# Designing a minibinder against SdhE

The site on FAD assembly factor SdhE poses a problem of mixed chemistry. Exposed aromatic and aliphatic side chains sit among several arginines, with aspartates close by, so a binder has to cover nonpolar surface while accommodating charges of both signs.

Target sequence: MDMESDAHTVRLRRLKFRAWHRGIREMDLIFGRFADARLAELDEADLAAFEVLLDEQDKDVFSWYCGEVPLPPEHDTPFFAKLRAFPVHQM

Starting binder, a helical design of 65 residues: MESFEERIDALEFLVDRGEMTLREFDRAFKWFENNIEEGYIKGEEAERIARRLRSLRERVRRRQQ

Nothing here is measured: all structures and binding effects are computational predictions. Each step mutates the reference, meaning the best design so far, and is compared with it. Mutations always refer to the binder.

## 1. L14F

Binder L14, in helix 1, packs against target R14 and F17. L14F is predicted to weaken affinity, so the starting design remains the reference. The phenylalanine keeps both contacts and reaches target R13, while binder M20 picks up target F17. The added contacts do not explain the loss, though the ring may fit less well than leucine.

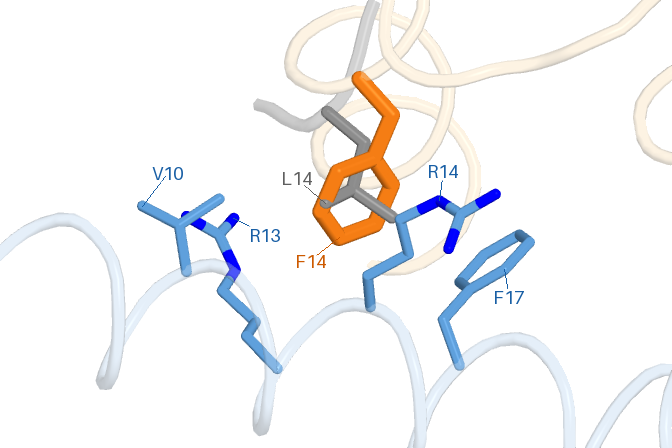
L14F beside target V10, R13, R14 and F17, with the old side chain in gray, the new one in orange and target residues in blue. Throughout, dashed lines are the polar contacts of just the one model drawn; the description keeps to bonds found in a majority of the models.

## 2. L14S

The same leucine, lying against target R14 and F17, becomes a small polar serine. The expected effect on affinity is strongly detrimental, and L14 stays. The model cannot place this variant with confidence, probably because serine leaves the nonpolar surface uncovered.

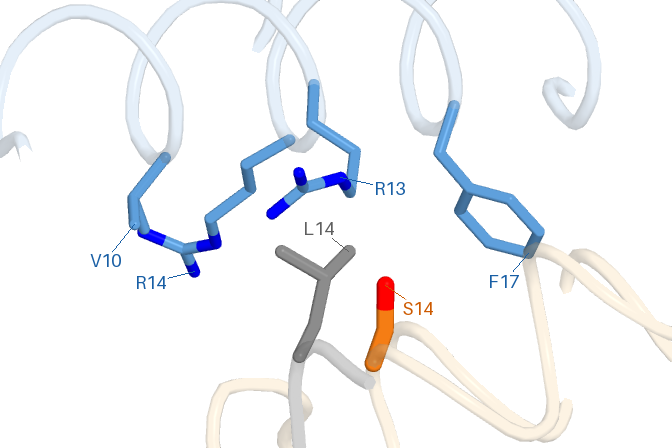
L14S with target V10, R13, R14 and F17.

## 3. L14E/R17Y/E24S/Y40L

Besides L14, these mutations replace binder R17, which packs on target V10, E24, which forms a salt bridge with target R14 near D55, and Y40, which rests on target R25. Predicted binding is greatly diminished, and the set is dropped. No reliable pose emerges. Losing leucine again is a plausible cause, but the mutations cannot be separated.

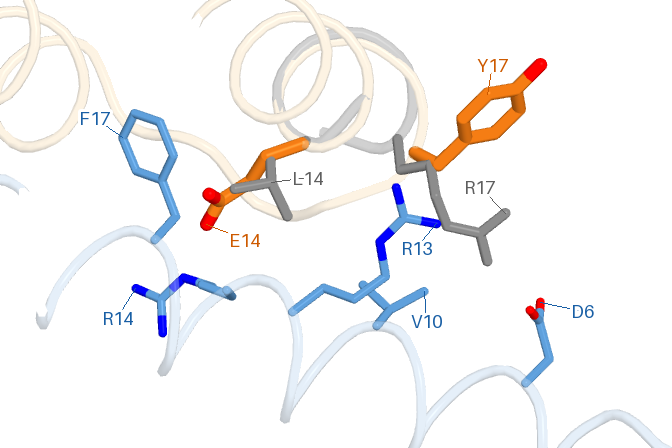
L14E and R17Y overlaid on the reference pose, near target D6, V10, R13, R14 and F17.

## 4. R23K/R27V/N34R/Q64E

In helix 2, binder R23 grazes target D55, and N34 grazes target G23. Binder R27 pairs with target D58 but lies near the like charge of target R22, while Q64, in helix 3, has no lasting contact. Swap in all four and the design is predicted to bind more strongly, becoming the new reference.

Binder R34 now hydrogen bonds to the backbone of target R22 and G23, despite nearby target R25. V27 just brushes target H21, and K23 and E64 make no persistent contact. The backbone bonds and the relief of repulsion at position 27 may both help.

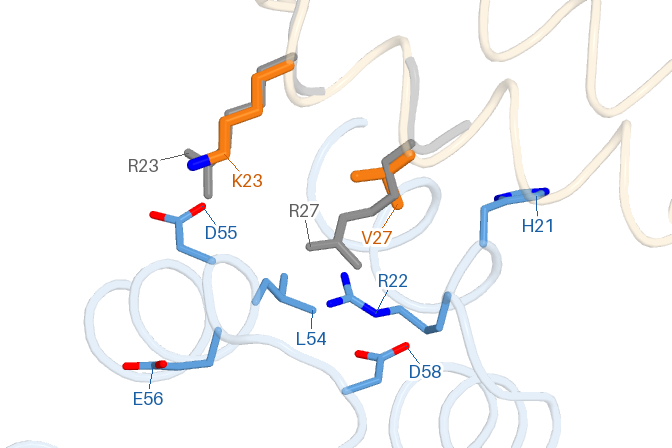
R27V and R23K with target H21, R22, L54, D55, E56 and D58.

## 5. F13W/R17E/E24K

Binder F13 covers target V10 and R13, and binder R17 also touches V10. In this reference, binder E24 bridges target R14 and R18 while sitting near D55. The combination is predicted to weaken affinity and is not kept. W13 retains the old contacts, while E17 hardly reaches the valine. K24 gains a salt bridge to target D55 but lies against both arginines, likely a poor trade.

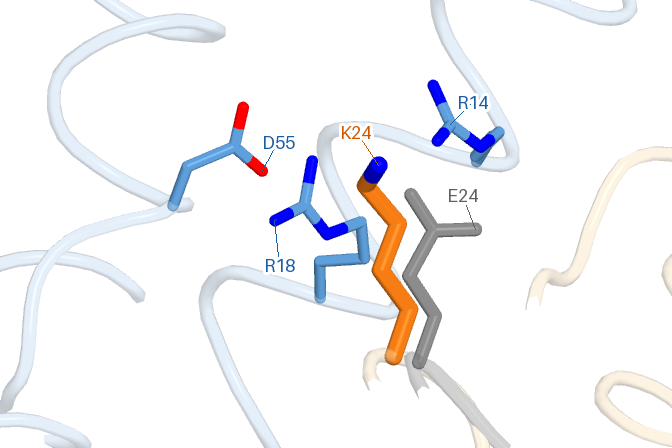
E24K among target R14, R18 and D55.

## 6. E24K

Here the glutamate bridging target R14 and R18 is reversed in charge on its own. The computed effect on affinity is severely detrimental, and E24 stays. The variant has no dependable pose, consistent with repulsion from the arginines. The contacts do not show why the same lysine costs less in step 5.

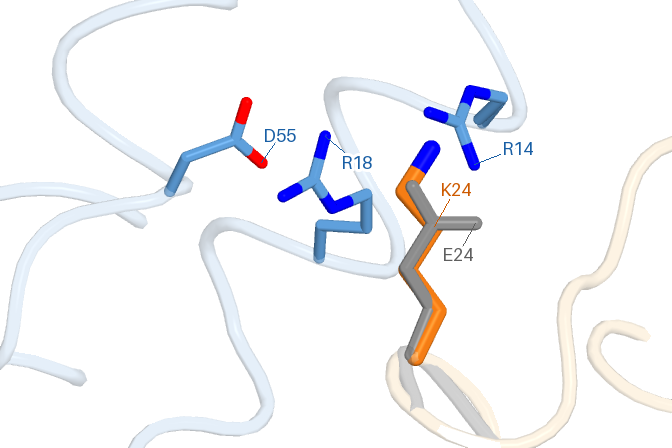
E24K overlaid on the reference pose, with target R14, R18 and D55.

## 7. F13K/R17T/E19I/R34Q

Binder F13, R17 and the loop residue E19 all touch target V10. F13 also covers target R13, E19 makes a backbone hydrogen bond to target R14, and binder R34 bonds to the backbone of target R22 and G23. Modelled binding falls sharply, leaving the reference unchanged.

T17 and I19 still pack on the valine, but K13 loses steady contact, the hydrogen bonds from positions 19 and 34 disappear, and binder M1 leaves target W20. Any of these losses could contribute.

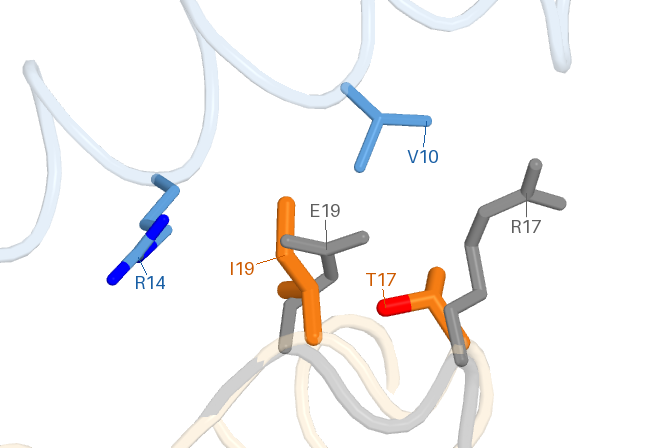
E19I and R17T with target V10 and R14.

## 8. E24D/V27L/R34E

Binder E24 spans target R14 and R18, V27 brushes target H21, and R34 holds the backbone of target R22 and G23. With all three swapped, the design is expected to bind much like the reference, which stays. The shorter D24 bridges only to target R14, and E34 has no stable partner. L27 packs against target R22, perhaps offsetting those losses.

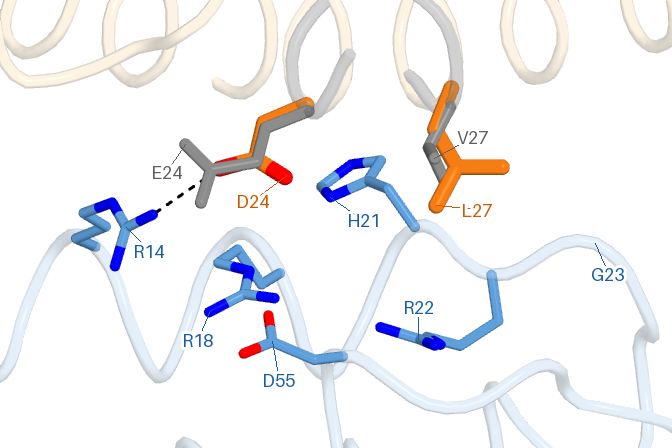
E24D and V27L with target R14, R18, H21, R22, G23 and D55.

## 9. A10L

Binder A10, in helix 1, sits against target F17. A10L is predicted to lower affinity and is set aside. Leucine keeps that contact and adds target R13, and binder F32 gains target H21. These contacts give no clear reason for the decline, although a branched nonpolar group may be a poor match for the arginine's charged end.

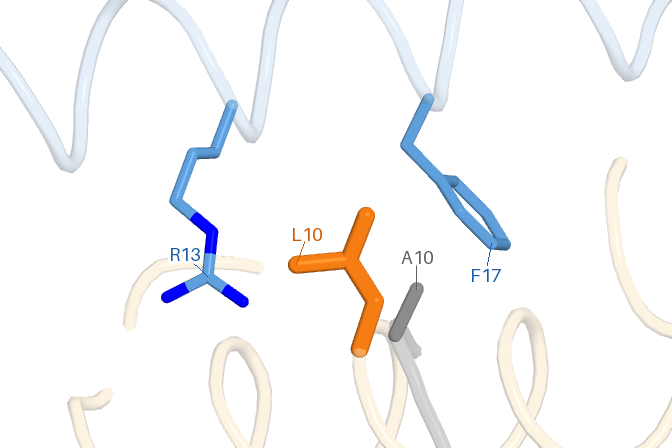
A10L beside target R13 and F17.

## 10. L14I/E24A/W31F

Binder L14 packs on target R14 and F17, and E24 pairs with target R14 and R18. Binder W31, in helix 2, lies on target H21 and hydrogen bonds to D28. The expected effect on affinity is heavily detrimental, so none is kept.

I14 retains the leucine's contacts, but A24 scarcely reaches the arginines. F31 still packs but lacks the indole NH needed to bond to target D28, and binder M1 loses target W20. The missing polar interactions likely outweigh new packing by binder V27 and R34.

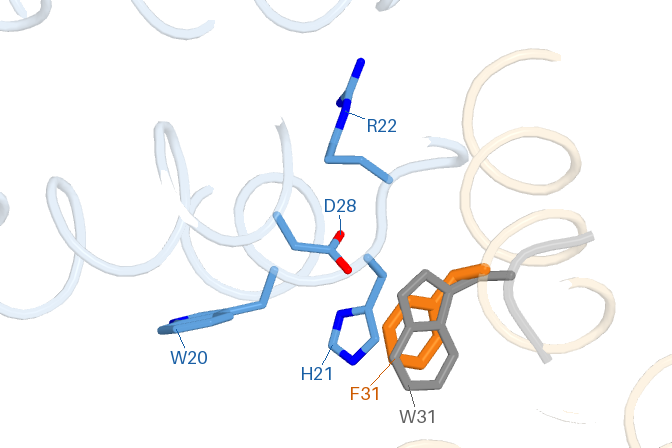
W31F with target W20, H21, R22 and D28.

## 11. L14F

The leucine on target R14 and F17 again becomes phenylalanine, now with the step 4 mutations present. Predicted binding is diminished, and L14 stays. The ring again reaches target R13. Binder K23 and V27 gain contacts, but M1 loses target W20 and E19 loses target V10, suggesting that the larger residue disturbs how the binder sits.

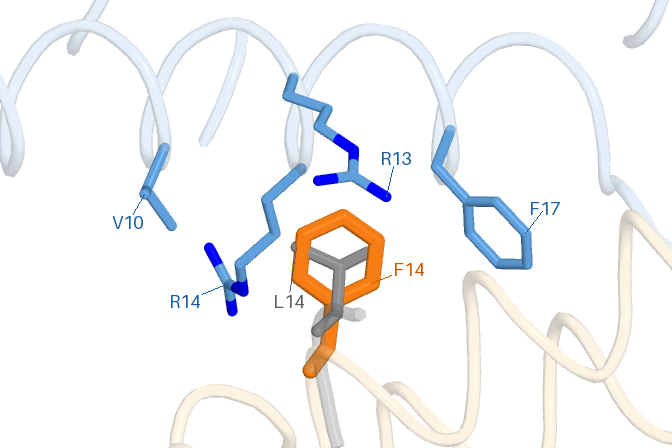
L14F with target V10, R13, R14 and F17.

## 12. N35F

Binder N35, in helix 2, only skims target R25. Swap in phenylalanine and predicted affinity is about the same, so the reference stands. The ring also just skims the arginine, suggesting that this position is too peripheral to benefit from bulk.

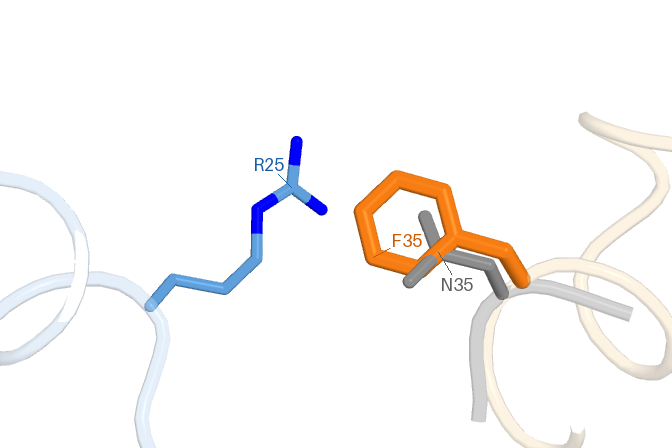
N35F near target R25.

## 13. E19Q

Binder E19, in the loop after helix 1, packs on target V10 and makes a backbone hydrogen bond to target R14. E19Q is predicted to improve affinity and is carried forward. Glutamine keeps both interactions, while binder R17 loosens its contact with the valine. No new contact explains the gain, but a neutral amide may be cheaper to bury beside valine than a carboxylate.

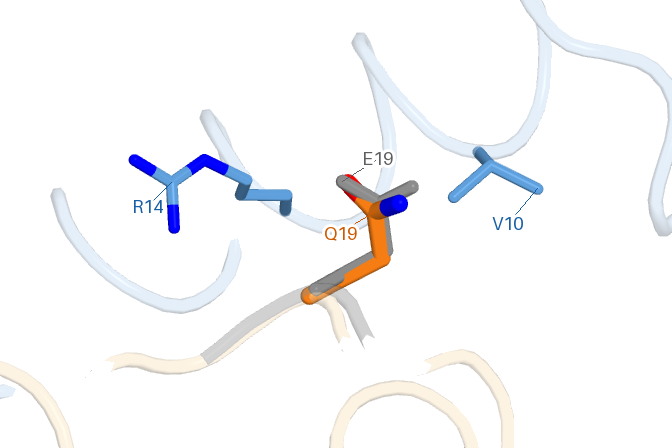
E19Q with target V10 and R14.

## 14. L11M/F13Y/E24L

Binder L11 packs on target F17, binder F13 on target V10 and R13, and binder E24 bridges target R14 and R18. The computed effect on affinity is a large loss, and the set is discarded. M11 and Y13 keep the old contacts, while binder M20 gains target F17 and A10 loses it. L24 packs on target F17 and R18 but offers the arginines no polar partner, the likeliest cause.

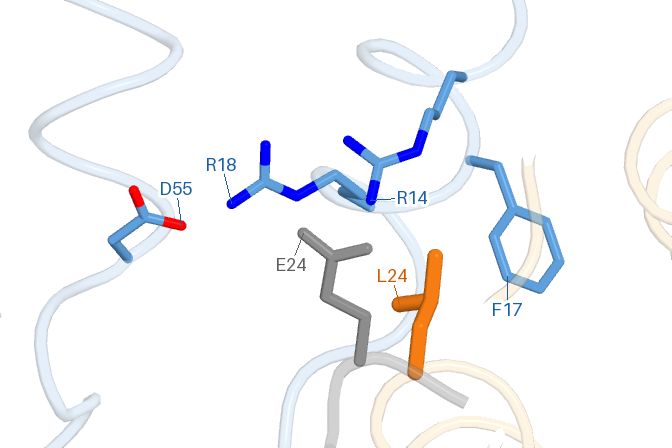
E24L with target R14, F17, R18 and D55.

## 15. R17N/A28L/K30Y/R34E

Binder R17 now grazes target V10, A28 packs on target F17, and K30 has no regular partner. Binder R34 bonds to the backbone of target G23 and forms a salt bridge with D28. The mutant's predicted binding is much diminished, and the reference holds. Its pose is too uncertain to read. Crowding by L28, or repulsion between E34 and target D28, could be responsible.

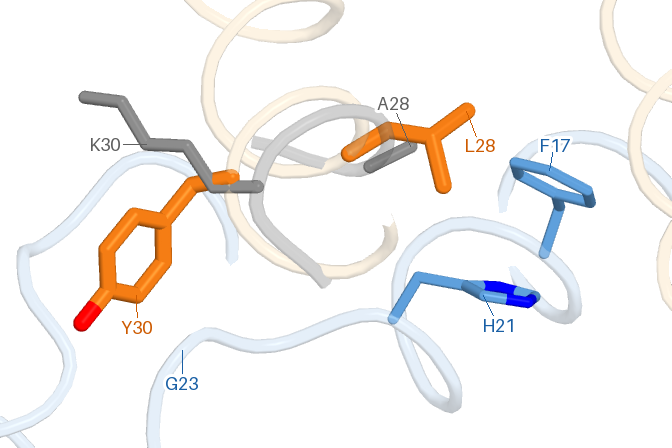
A28L and K30Y overlaid near target F17, H21 and G23.

## 16. E5Q/A10E/E24Q

Binder E5 makes no sustained contact, A10 touches target F17, and E24 bridges target R14 and R18 close to the like charge of D55. Swap in these three and the model predicts a stronger binder, which becomes the reference.

E10 still packs on target F17 and adds a salt bridge to R13. Q24 hydrogen bonds to target R14 and D55 and packs on R18, plausibly because an amide can both accept and donate. Q5 stays clear of the target, and binder Q19 adds packing on target R14. The individual contributions are unresolved.

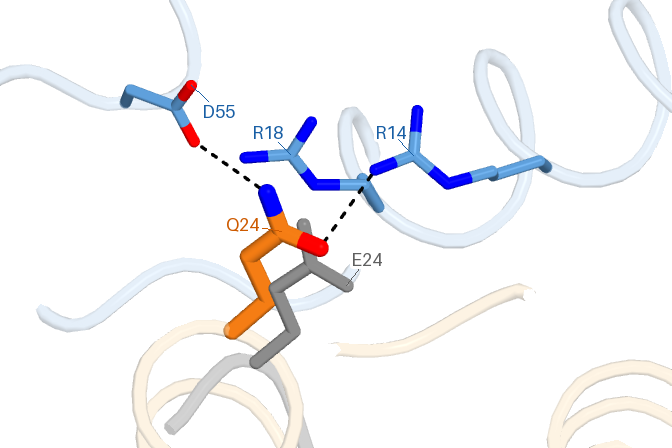
E24Q among target R14, R18 and D55.

## 17. F13M/R17A/R34E

Binder F13 covers target V10 and R13, binder R17 touches V10, and R34 engages target G23 and D28. The mutations are predicted to weaken affinity greatly and are not kept. The pose shifts: M13 retains only target R13, A17 loses contact, E34 merely brushes target G23, and binder M1 leaves target W20. Uncovering the valine and losing the salt bridge probably both matter.

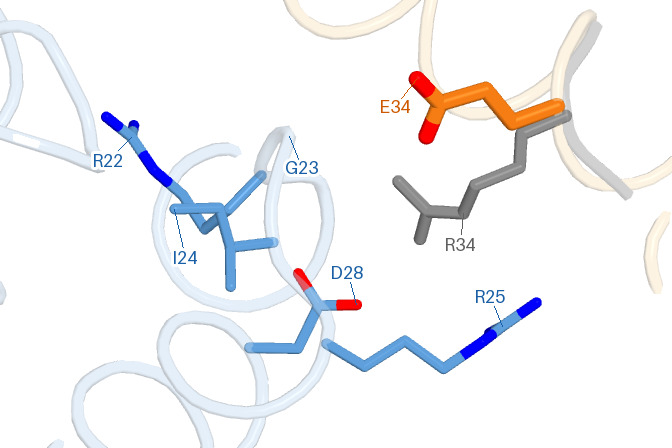
R34E with target R22, G23, I24, R25 and D28.

## What the target wants from a binder

The best design comes from step 16 and carries E5Q/A10E/E19Q/R23K/E24Q/R27V/N34R/Q64E. Its modelled interface is confident, and it is predicted to bind far better than the start.

Final sequence: MESFQERIDELEFLVDRGQMTLKQFDVAFKWFERNIEEGYIKGEEAERIARRLRSLRERVRRREQ

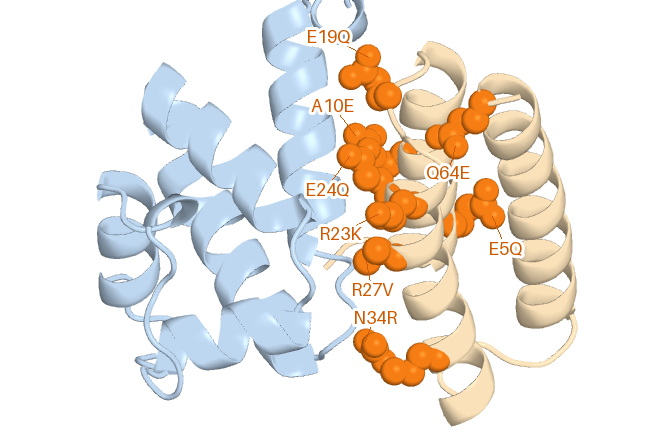
The final complex, with the target in pale blue, the binder in pale orange and side chains that differ from the start as orange spheres.

The predictions favor a nonpolar core of binder L11, L14 and A28 around target F17, with binder F13 covering target V10 and R13. Leucine is preferred at position 14 over both phenylalanine and serine. Binder R7 and W31 flank target H21, and the tryptophan also bonds to target D28.

Around that core, they favor polar groups matched to their neighbors: glutamate at binder position 10 for target R13, neutral glutamine at 19, and an amide or acid at 24 amid target R14, R18 and D55. The best design also has valine at 27 beside target R22, arginine at 34 for target G23 and D28, and glutamate at 38 for target R25. Of these, only Q19 is supported by a mutation made alone.

The predictions argue against lysine at binder position 24 and leucine at 10. From combined mutations, they also caution against a nonpolar residue at 24, a nonaromatic one at 13, and removal of the hydrogen bond donor at 31.